# Mutating a helical minibinder against ribosomal protein bL12c

The target was the eukaryotic large ribosomal subunit protein bL12c.

Target sequence: MKITFLVLNGKFFKIYQVTEIIEKLKSITLLEATELVKQIEETFGVETSTAPMAAVNVTSSPAVEEKSSKEKGKDEQITFDLILQEVPSEDERSKRLTVFRIIRELTSLGLKESKELTNSLPKAIKESVSKSEAEEAKKQLESAGAKVAIQ

Starting binder: SNNDQDQEEIRLIVQQMFSEVVILFVIKAGRIMIRILRAEGAGDRRAERRAKRRLARLLRGFKRFLRRYAAAGLDSKERVIDDFRRELLQ

A model of the two together, with the target as the first chain:
């Protein structure tokens, strides 16, 4: 009887701690993230002093070019337009984030320009792309909760 | 005005993106911390040292990310986050 009670109490404590950690992580600030790193280093006795700051800022790609191995057009209708019709509401931030990420990758727009685009829907976000490229992009956007048409 | 509302939404989106990538980092760090604890319990000092070196590399990468994030303007913060997210998912 008492062994079962002790196990249940241990589970309550662990669940409460995890819930509190998740709540903090959802709103974590830059200062808190910096302190998190310090605490992990201290708790596990990990030394990171061997990482020189100058070496970190030696970038081999100052113009961040993202690789995009897109597919070639293979259809008789050679070019298709990708029309973004709807995006998730502002209350669905996780879905909106995913949609904005996909829009930025497809259009090379910044976050500000991508946000402005969602204010003028429906709108073509890709023009003259292959069918397989349009279908891939449509699948990604729809999985994130957007509504998309291929014309 | 619409301009002020758009800027506020962008700020909130960037904050949420930051929070999401920190959560990914915590998951990855947590897996390494479990390896350290298991190696300690087993008395396996080689495994413990390997796991601690992995944790140190991950923490250095995260510190680098935090510096870049702090230095980046709002328009650039998304790309800084995405670059680090890609590093974490390798």
């Amino acid at each position: 009887m008492k062994i079962t009670f002790l196990v249940l109490n241990g589970k309550f404590f662990k669940i409460y701690q995890v819930t509190e950690i998740i709540e903090k992580l959802k709103s974590i600030t830059l200062l808190e993230a910096t302190e998190l790193v310090k605490q992990i280093e201290e708790t596990f006795g990990v030394e990171t002093s061997t990482a020189p700051m100058a070496a970190v800022n030696v970038t081999s790609s100052p113009a961040v070019e993202e690789k995009s191995s897109k597919e070639k057009g293979k259809d008789e209708q050679i070019t298709f337009d990708l029309i973004l019709q709807e995006v998730p509401s502002e209350d669905e931030r996780s879905k909106r984030l995913t949609v904005f990420r996909i829009i930025r990758e497809l259009t090379s727009l910044g976050l500000k320009e991508s946000k402005e685009l969602t204010n003028s829907l429906p709108k073509a976000i890709k023009e003259s792309v292959s069918k397989s490229e349009a279908e891939e992009a449509k699948k990604q956007l729809e999985s994130a909760g957007a509504k998309v048409a291929i014309q | 005005s619409n301009n002020d509302q758009d800027q506020e939404e962008i700020r909130l989106i960037v904050q949420q993106m930051f929070s999401e990538v920190v959560i990914l980092f915590v998951i990855k760090a947590g897996r390494i911390m479990i390896r350290i604890l298991r190696a300690e319990g087993a008395g396996d000092r080689r495994a413990e040292r390997r796991a601690k070196r992995r944790l140190a590399r991950l923490l250095r990468g995260f510190k680098r990310f935090l510096r870049r994030y702090a230095a980046a303007g709002l328009d650039s913060k998304e790309r800084v986050i995405d670059d680090f997210r890609r590093e974490l998912l390798q």

All structures and effects on binding described here were computed predictions, and none was measured.

## 1. E20V

With E20V introduced, the binder's predicted affinity fell. Glu20, in the binder's first helix, had formed a salt bridge with target Arg101, which valine cannot do. The variant could not be placed reliably on the target, so the lost charge pair was only a plausible cause.

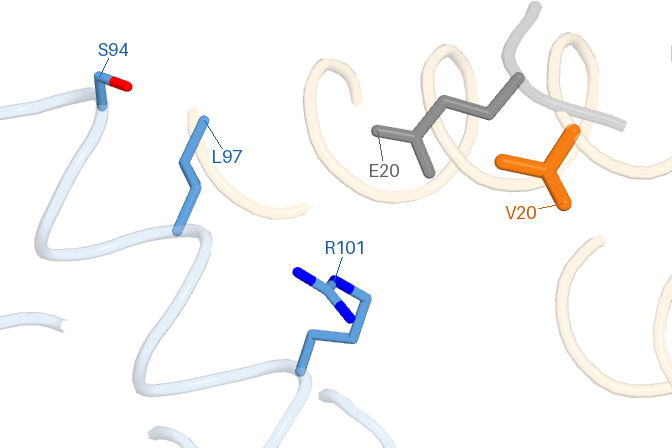
E20V beside target Ser94, Leu97 and Arg101, with the old side chain gray, the new one orange and target residues blue. In every panel, a dashed line is a polar contact in that particular model; the discussion ignores those that don't recur across predictions.

## 2. V26L

Neither the V26L variant nor the running best was predicted to be the better binder. Val26, also in helix 1, rested against target Leu25. The longer leucine kept that contact and reached target Leu36 too, without evident benefit, and valine stayed.

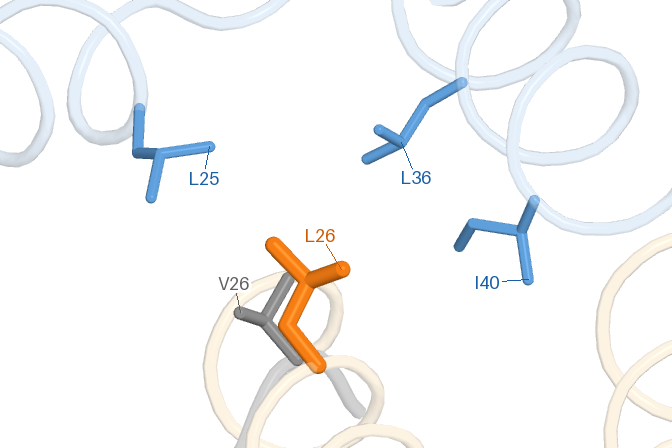
V26L with target Leu25, Leu36 and Ile40.

## 3. S76D

S76D roughly matched the running best in modelled affinity. Neither serine nor aspartate at this binder loop position touched the target consistently, so the added charge had no steady partner there. The starting design remained the running best.

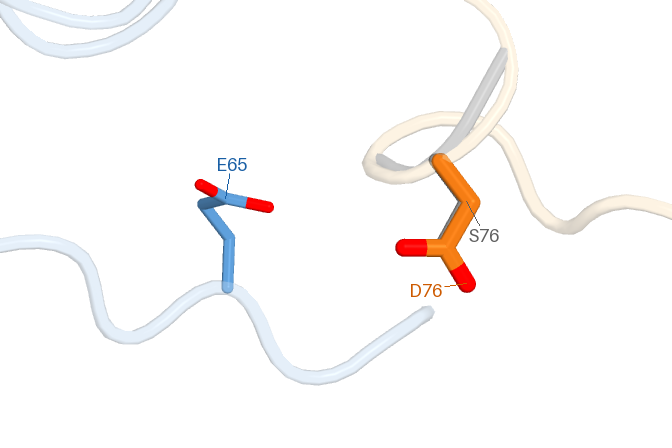
S76D and target Glu65, with the old binder superposed on the new pose.

## 4. E20K

E20K was a probable impairment to predicted binding and was dropped. It put a positive charge where Glu20 had paired with target Arg101, and again no dependable pose emerged. Repulsion may have contributed, but neutral valine had also done badly, suggesting that loss of the carboxylate was the common problem.

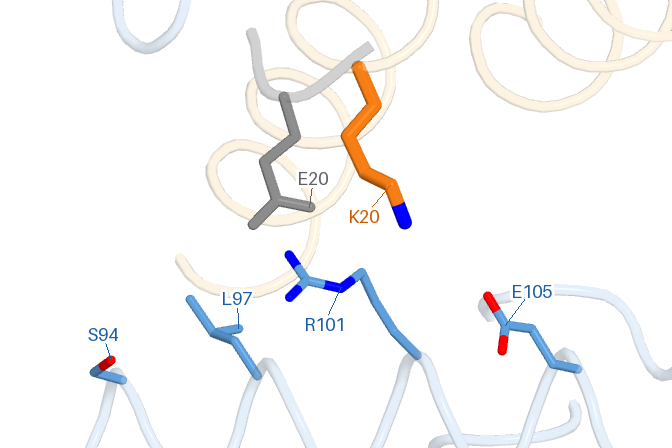
E20K with target Ser94, Leu97, Arg101 and Glu105.

## 5. I13M and M17Y

With I13M and M17Y introduced together in helix 1, predicted affinity rose. Met13 occupied the same hydrophobic patch as isoleucine, formed by target Leu97, Phe100 and Leu111. Met17 had touched only Leu97, whereas Tyr17 also reached Leu111 and hydrogen-bonded to the Leu97 backbone. Elsewhere, binder Arg85 settled against target Arg101, and binder Glu78 lost its salt bridge to target Arg104.

Tyrosine's broad ring and hydroxyl offered an attractive explanation, but neither mutation was tried alone. Both entered the running best.

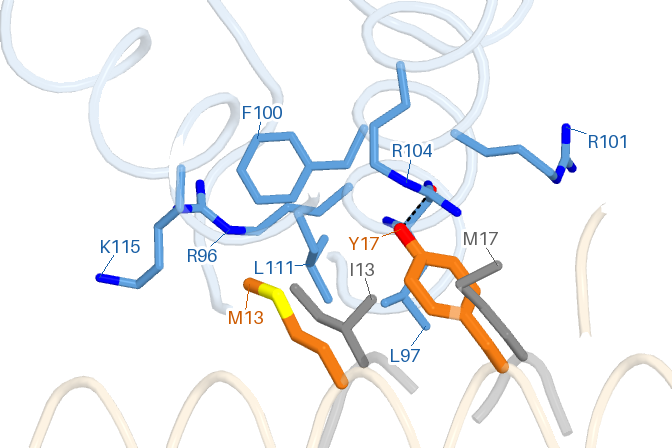
I13M and M17Y among target Leu97, Phe100, Arg101, Arg104 and Leu111.

## 6. I34R

Against the running best, the I34R variant was the better predicted binder, and it was kept. Neither side chain at this helix 1 position made lasting contact with the target. Binder Lys52 took over from Leu55 against target Val46, but that exchange did not clearly explain the gain.

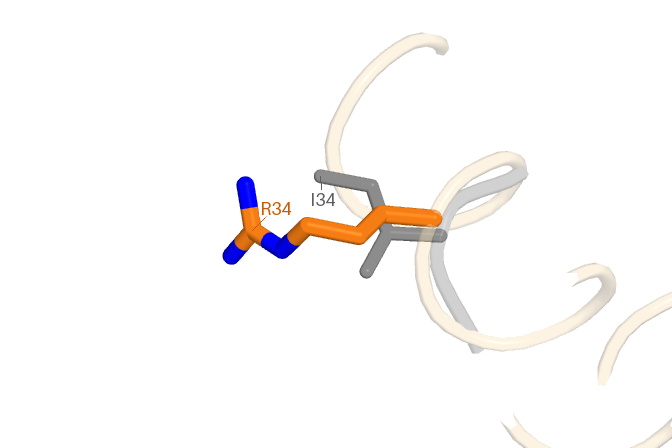
I34R, with no target residue near enough to draw.

## 7. D82E

D82E decreased modelled affinity relative to the running best. Asp82, in binder helix 3, had formed a salt bridge with target Arg104. The longer glutamate paired with target Arg101 instead and merely leaned against Arg104. Binder Glu78 regained its bridge to Arg104 and Tyr17 picked up Arg101, yet these apparently did not compensate. Aspartate stayed.

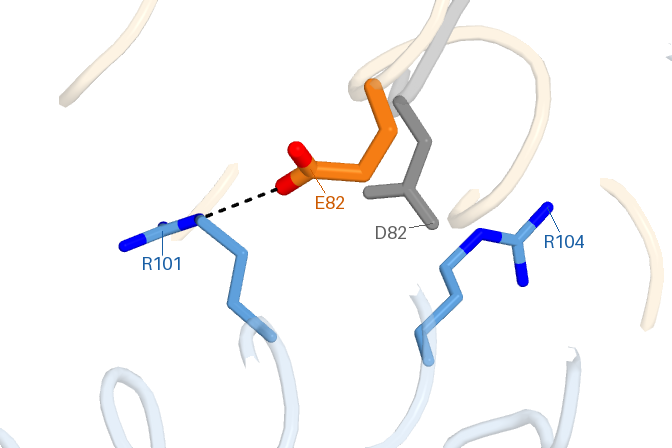
D82E with target Arg101 and Arg104.

## 8. E20F and F62Y

E20F with F62Y was predicted to impair binding severely, and neither was retained. By then Glu20 only grazed target Leu97 and Arg101, while Phe62, in binder helix 2, lay against target Ala33 and Val37. The variant had no trustworthy pose to inspect. Either replacing the acid with a bulky ring or bringing a hydroxyl to a nonpolar patch could have been responsible.

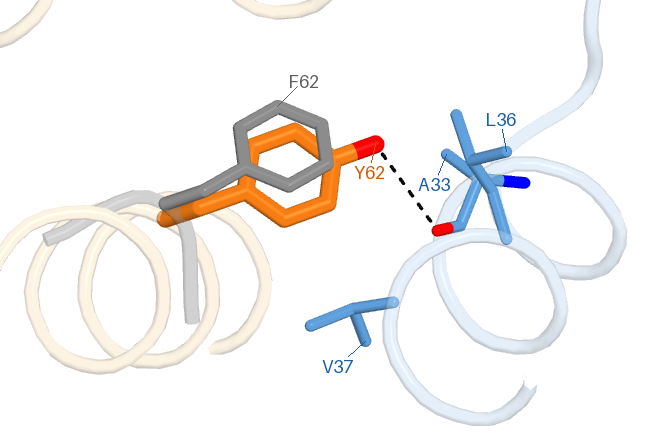
F62Y with target Ala33, Leu36 and Val37.

## 9. L12D

With L12D introduced, computed affinity rose. Leu12, in helix 1, had touched target Arg93 in the starting design but no longer held any steady contact. Aspartate formed a salt bridge with that arginine, and binder Tyr17 gained a hydrogen bond to the target's Arg101 backbone. An acid probably suited this basic neighbor better than an idle hydrophobic group did. Asp12 was carried forward.

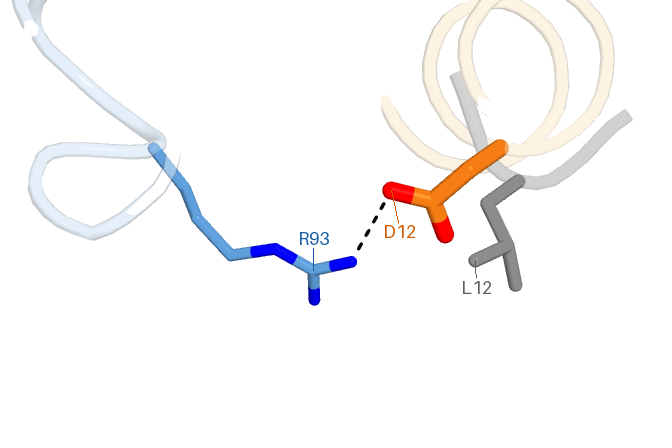
L12D with target Arg93.

## 10. K77P

The K77P variant was predicted to bind better than the running best, and replaced it. Neither lysine nor proline engaged the target, but other contacts shifted. Binder Tyr17 gained contact with target Arg104 while losing its hydrogen bond to the Arg101 backbone. Binder Met33 reached target Ile40, and binder Arg79 hydrogen-bonded to the target's Ser108 backbone.

Position 77 lay at the start of helix 3, where proline's restricted backbone is often well accommodated. It may have helped indirectly by setting that helix's position.

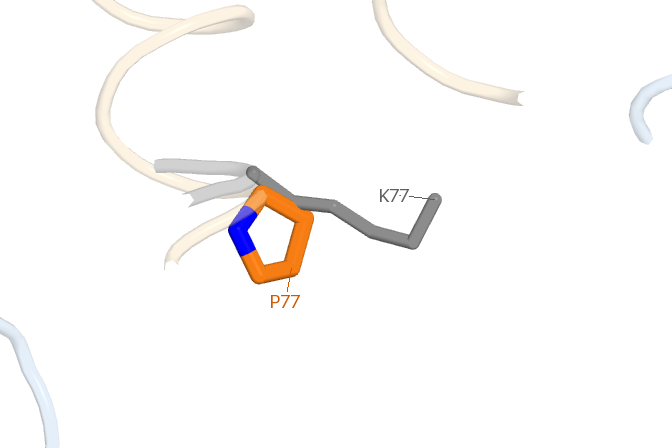
K77P, with no target residue within drawing range.

## 11. Y17F and F25L

Y17F with F25L greatly decreased modelled affinity, and both were discarded. Phe17 preserved tyrosine's ring contacts with target Leu97, Arg101, Arg104 and Leu111 but, lacking the hydroxyl, lost the hydrogen bond to the Leu97 backbone. Further along helix 1, Phe25 had rested on target Ile40, which the smaller leucine no longer held. Either loss, or both, could have accounted for the drop.

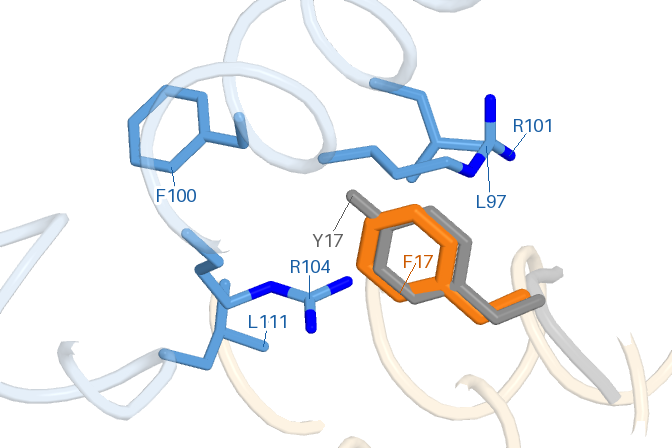
Y17F with target Leu97, Phe100, Arg101, Arg104 and Leu111.

## 12. D82E

D82E, now in a binder carrying Asp12 and Pro77, was again a probable impairment to predicted binding. Glutamate once more traded the salt bridge with target Arg104 for one with Arg101, this time also approaching the like charge of target Glu105. Binder Tyr17 gained a hydrogen bond to Arg104. Since both D82E variants gave up this position's Arg104 pairing, aspartate's shorter reach seemed the better fit, and it stayed.

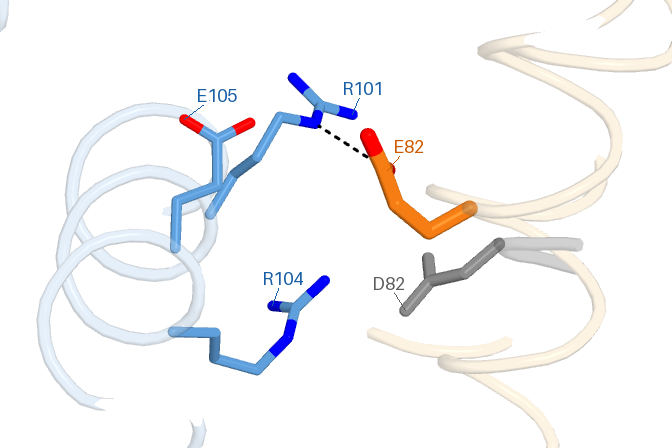
D82E with target Arg101, Arg104 and Glu105.

## 13. I36Y and R85A

With I36Y and R85A introduced, predicted affinity fell, and the pair was set aside. Tyr36, in helix 1, touched target Phe44 as isoleucine had, but neighboring binder Leu37 lost its hold on that ring. In helix 3, Ala85 removed Arg85's like-charge approach to target Arg101, along with the packing between them. Binder Tyr17 also slipped off target Arg104. Crowding at Phe44 or lost packing at Arg101 may have outweighed any electrostatic relief.

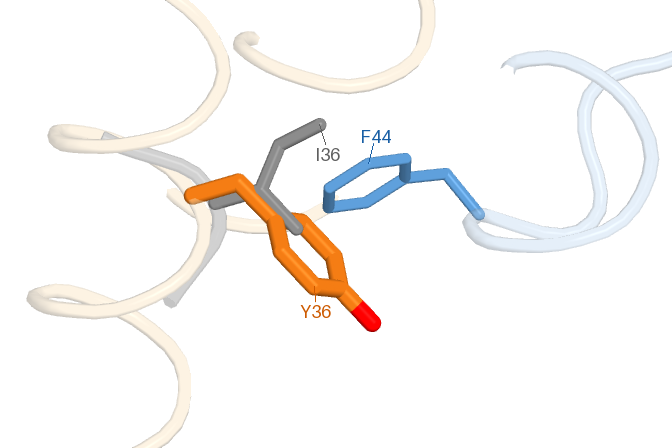
I36Y with target Phe44.

## 14. E9D and E78D

The running best was a better predicted binder than the variant carrying E9D and E78D, and remained in place. In helix 1, Asp9 kept glutamate's salt bridges to target Arg96 and Lys115 and stayed near the like-charged Glu90, though no longer pressed against it. In helix 3, Asp78 exchanged packing against target Arg104 for a salt bridge and kept its contacts with Leu111.

Binder Ile10 and Tyr17 gained contacts, but binder Asp6, Met33 and Arg79 lost contacts with target Lys115, Ile40 and Ser108, respectively. Shortening the acids may have shifted the fit, though neither could be singled out.

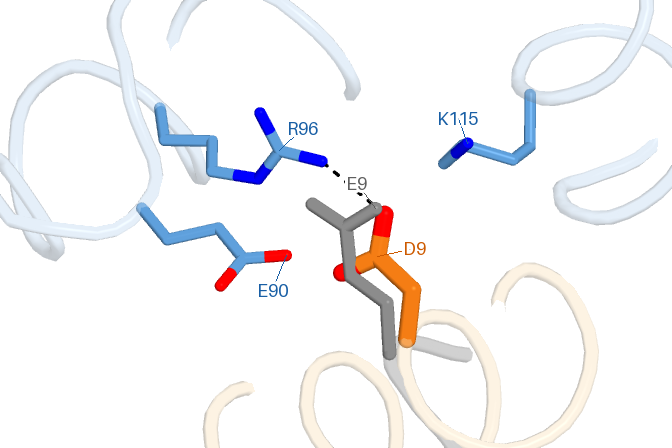
E9D with target Glu90, Arg96 and Lys115.

## 15. M13W

M13W decreased computed affinity and was not kept. Tryptophan covered methionine's patch of target Leu97, Phe100 and Leu111 and extended to Arg96 and Lys115. Binder Ile10, Gln16 and Tyr17 also gained contacts. However, binder Asp6 lost its salt bridge and packing with Lys115, and binder Met33 left target Ile40. The rigid indole was probably too large to fit without disturbing other contacts.

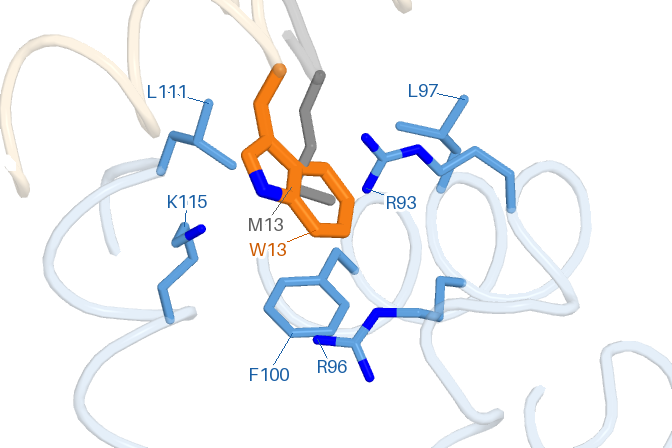
M13W with target Arg96, Leu97, Phe100, Leu111 and Lys115.

## The overall best design

The best design came from variant 10 and carried L12D, I13M, M17Y, I34R and K77P. It was predicted to bind far better than the starting binder, with a confidently modelled interface.

Final binder: SNNDQDQEEIRDMVQQYFSEVVILFVIKAGRIMRRILRAEGAGDRRAERRAKRRLARLLRGFKRFLRRYAAAGLDSPERVIDDFRRELLQ

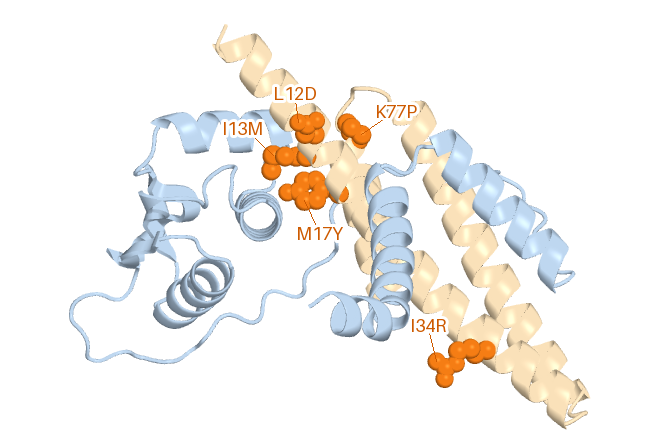
The final complex, with the target pale blue, the binder pale orange and side chains that differ from the start as orange spheres.

## What the predictions favor

On the target's Leu97, Phe100 and Leu111 patch, the predictions favored a medium-sized hydrophobic side chain at binder position 13, with methionine preferred to tryptophan. Beside it they favored Tyr17, which combined ring packing with a backbone hydrogen bond, although its contribution was never isolated.

The surrounding basic residues were best met by binder acids: Asp6 and Glu9 at target Lys115, Glu9 also at Arg96, Glu20 at Arg101, and Asp82 at Arg104. Asp12 also helped, although its bridge to target Arg93 was not a steady feature of the final model.

The target's hydrophobic stretch from Leu25 to Val46 was covered by nonpolar binder residues, including Phe18, Phe25, Met33, Ile36, Leu37, Leu55, Leu59, Phe62 and Leu66, with binder Lys63 pairing with target Glu41. Arg34 and Pro77 were favored without touching the target steadily.

The predictions argued against replacing Glu20, lengthening Asp82 or putting tryptophan at position 13. Paired mutations also counselled caution about shortening Glu9 and Glu78 or altering Tyr17, Phe25, Ile36, Phe62 and Arg85. Extra contacts alone did not reliably improve predicted binding, particularly when an existing salt bridge was lost.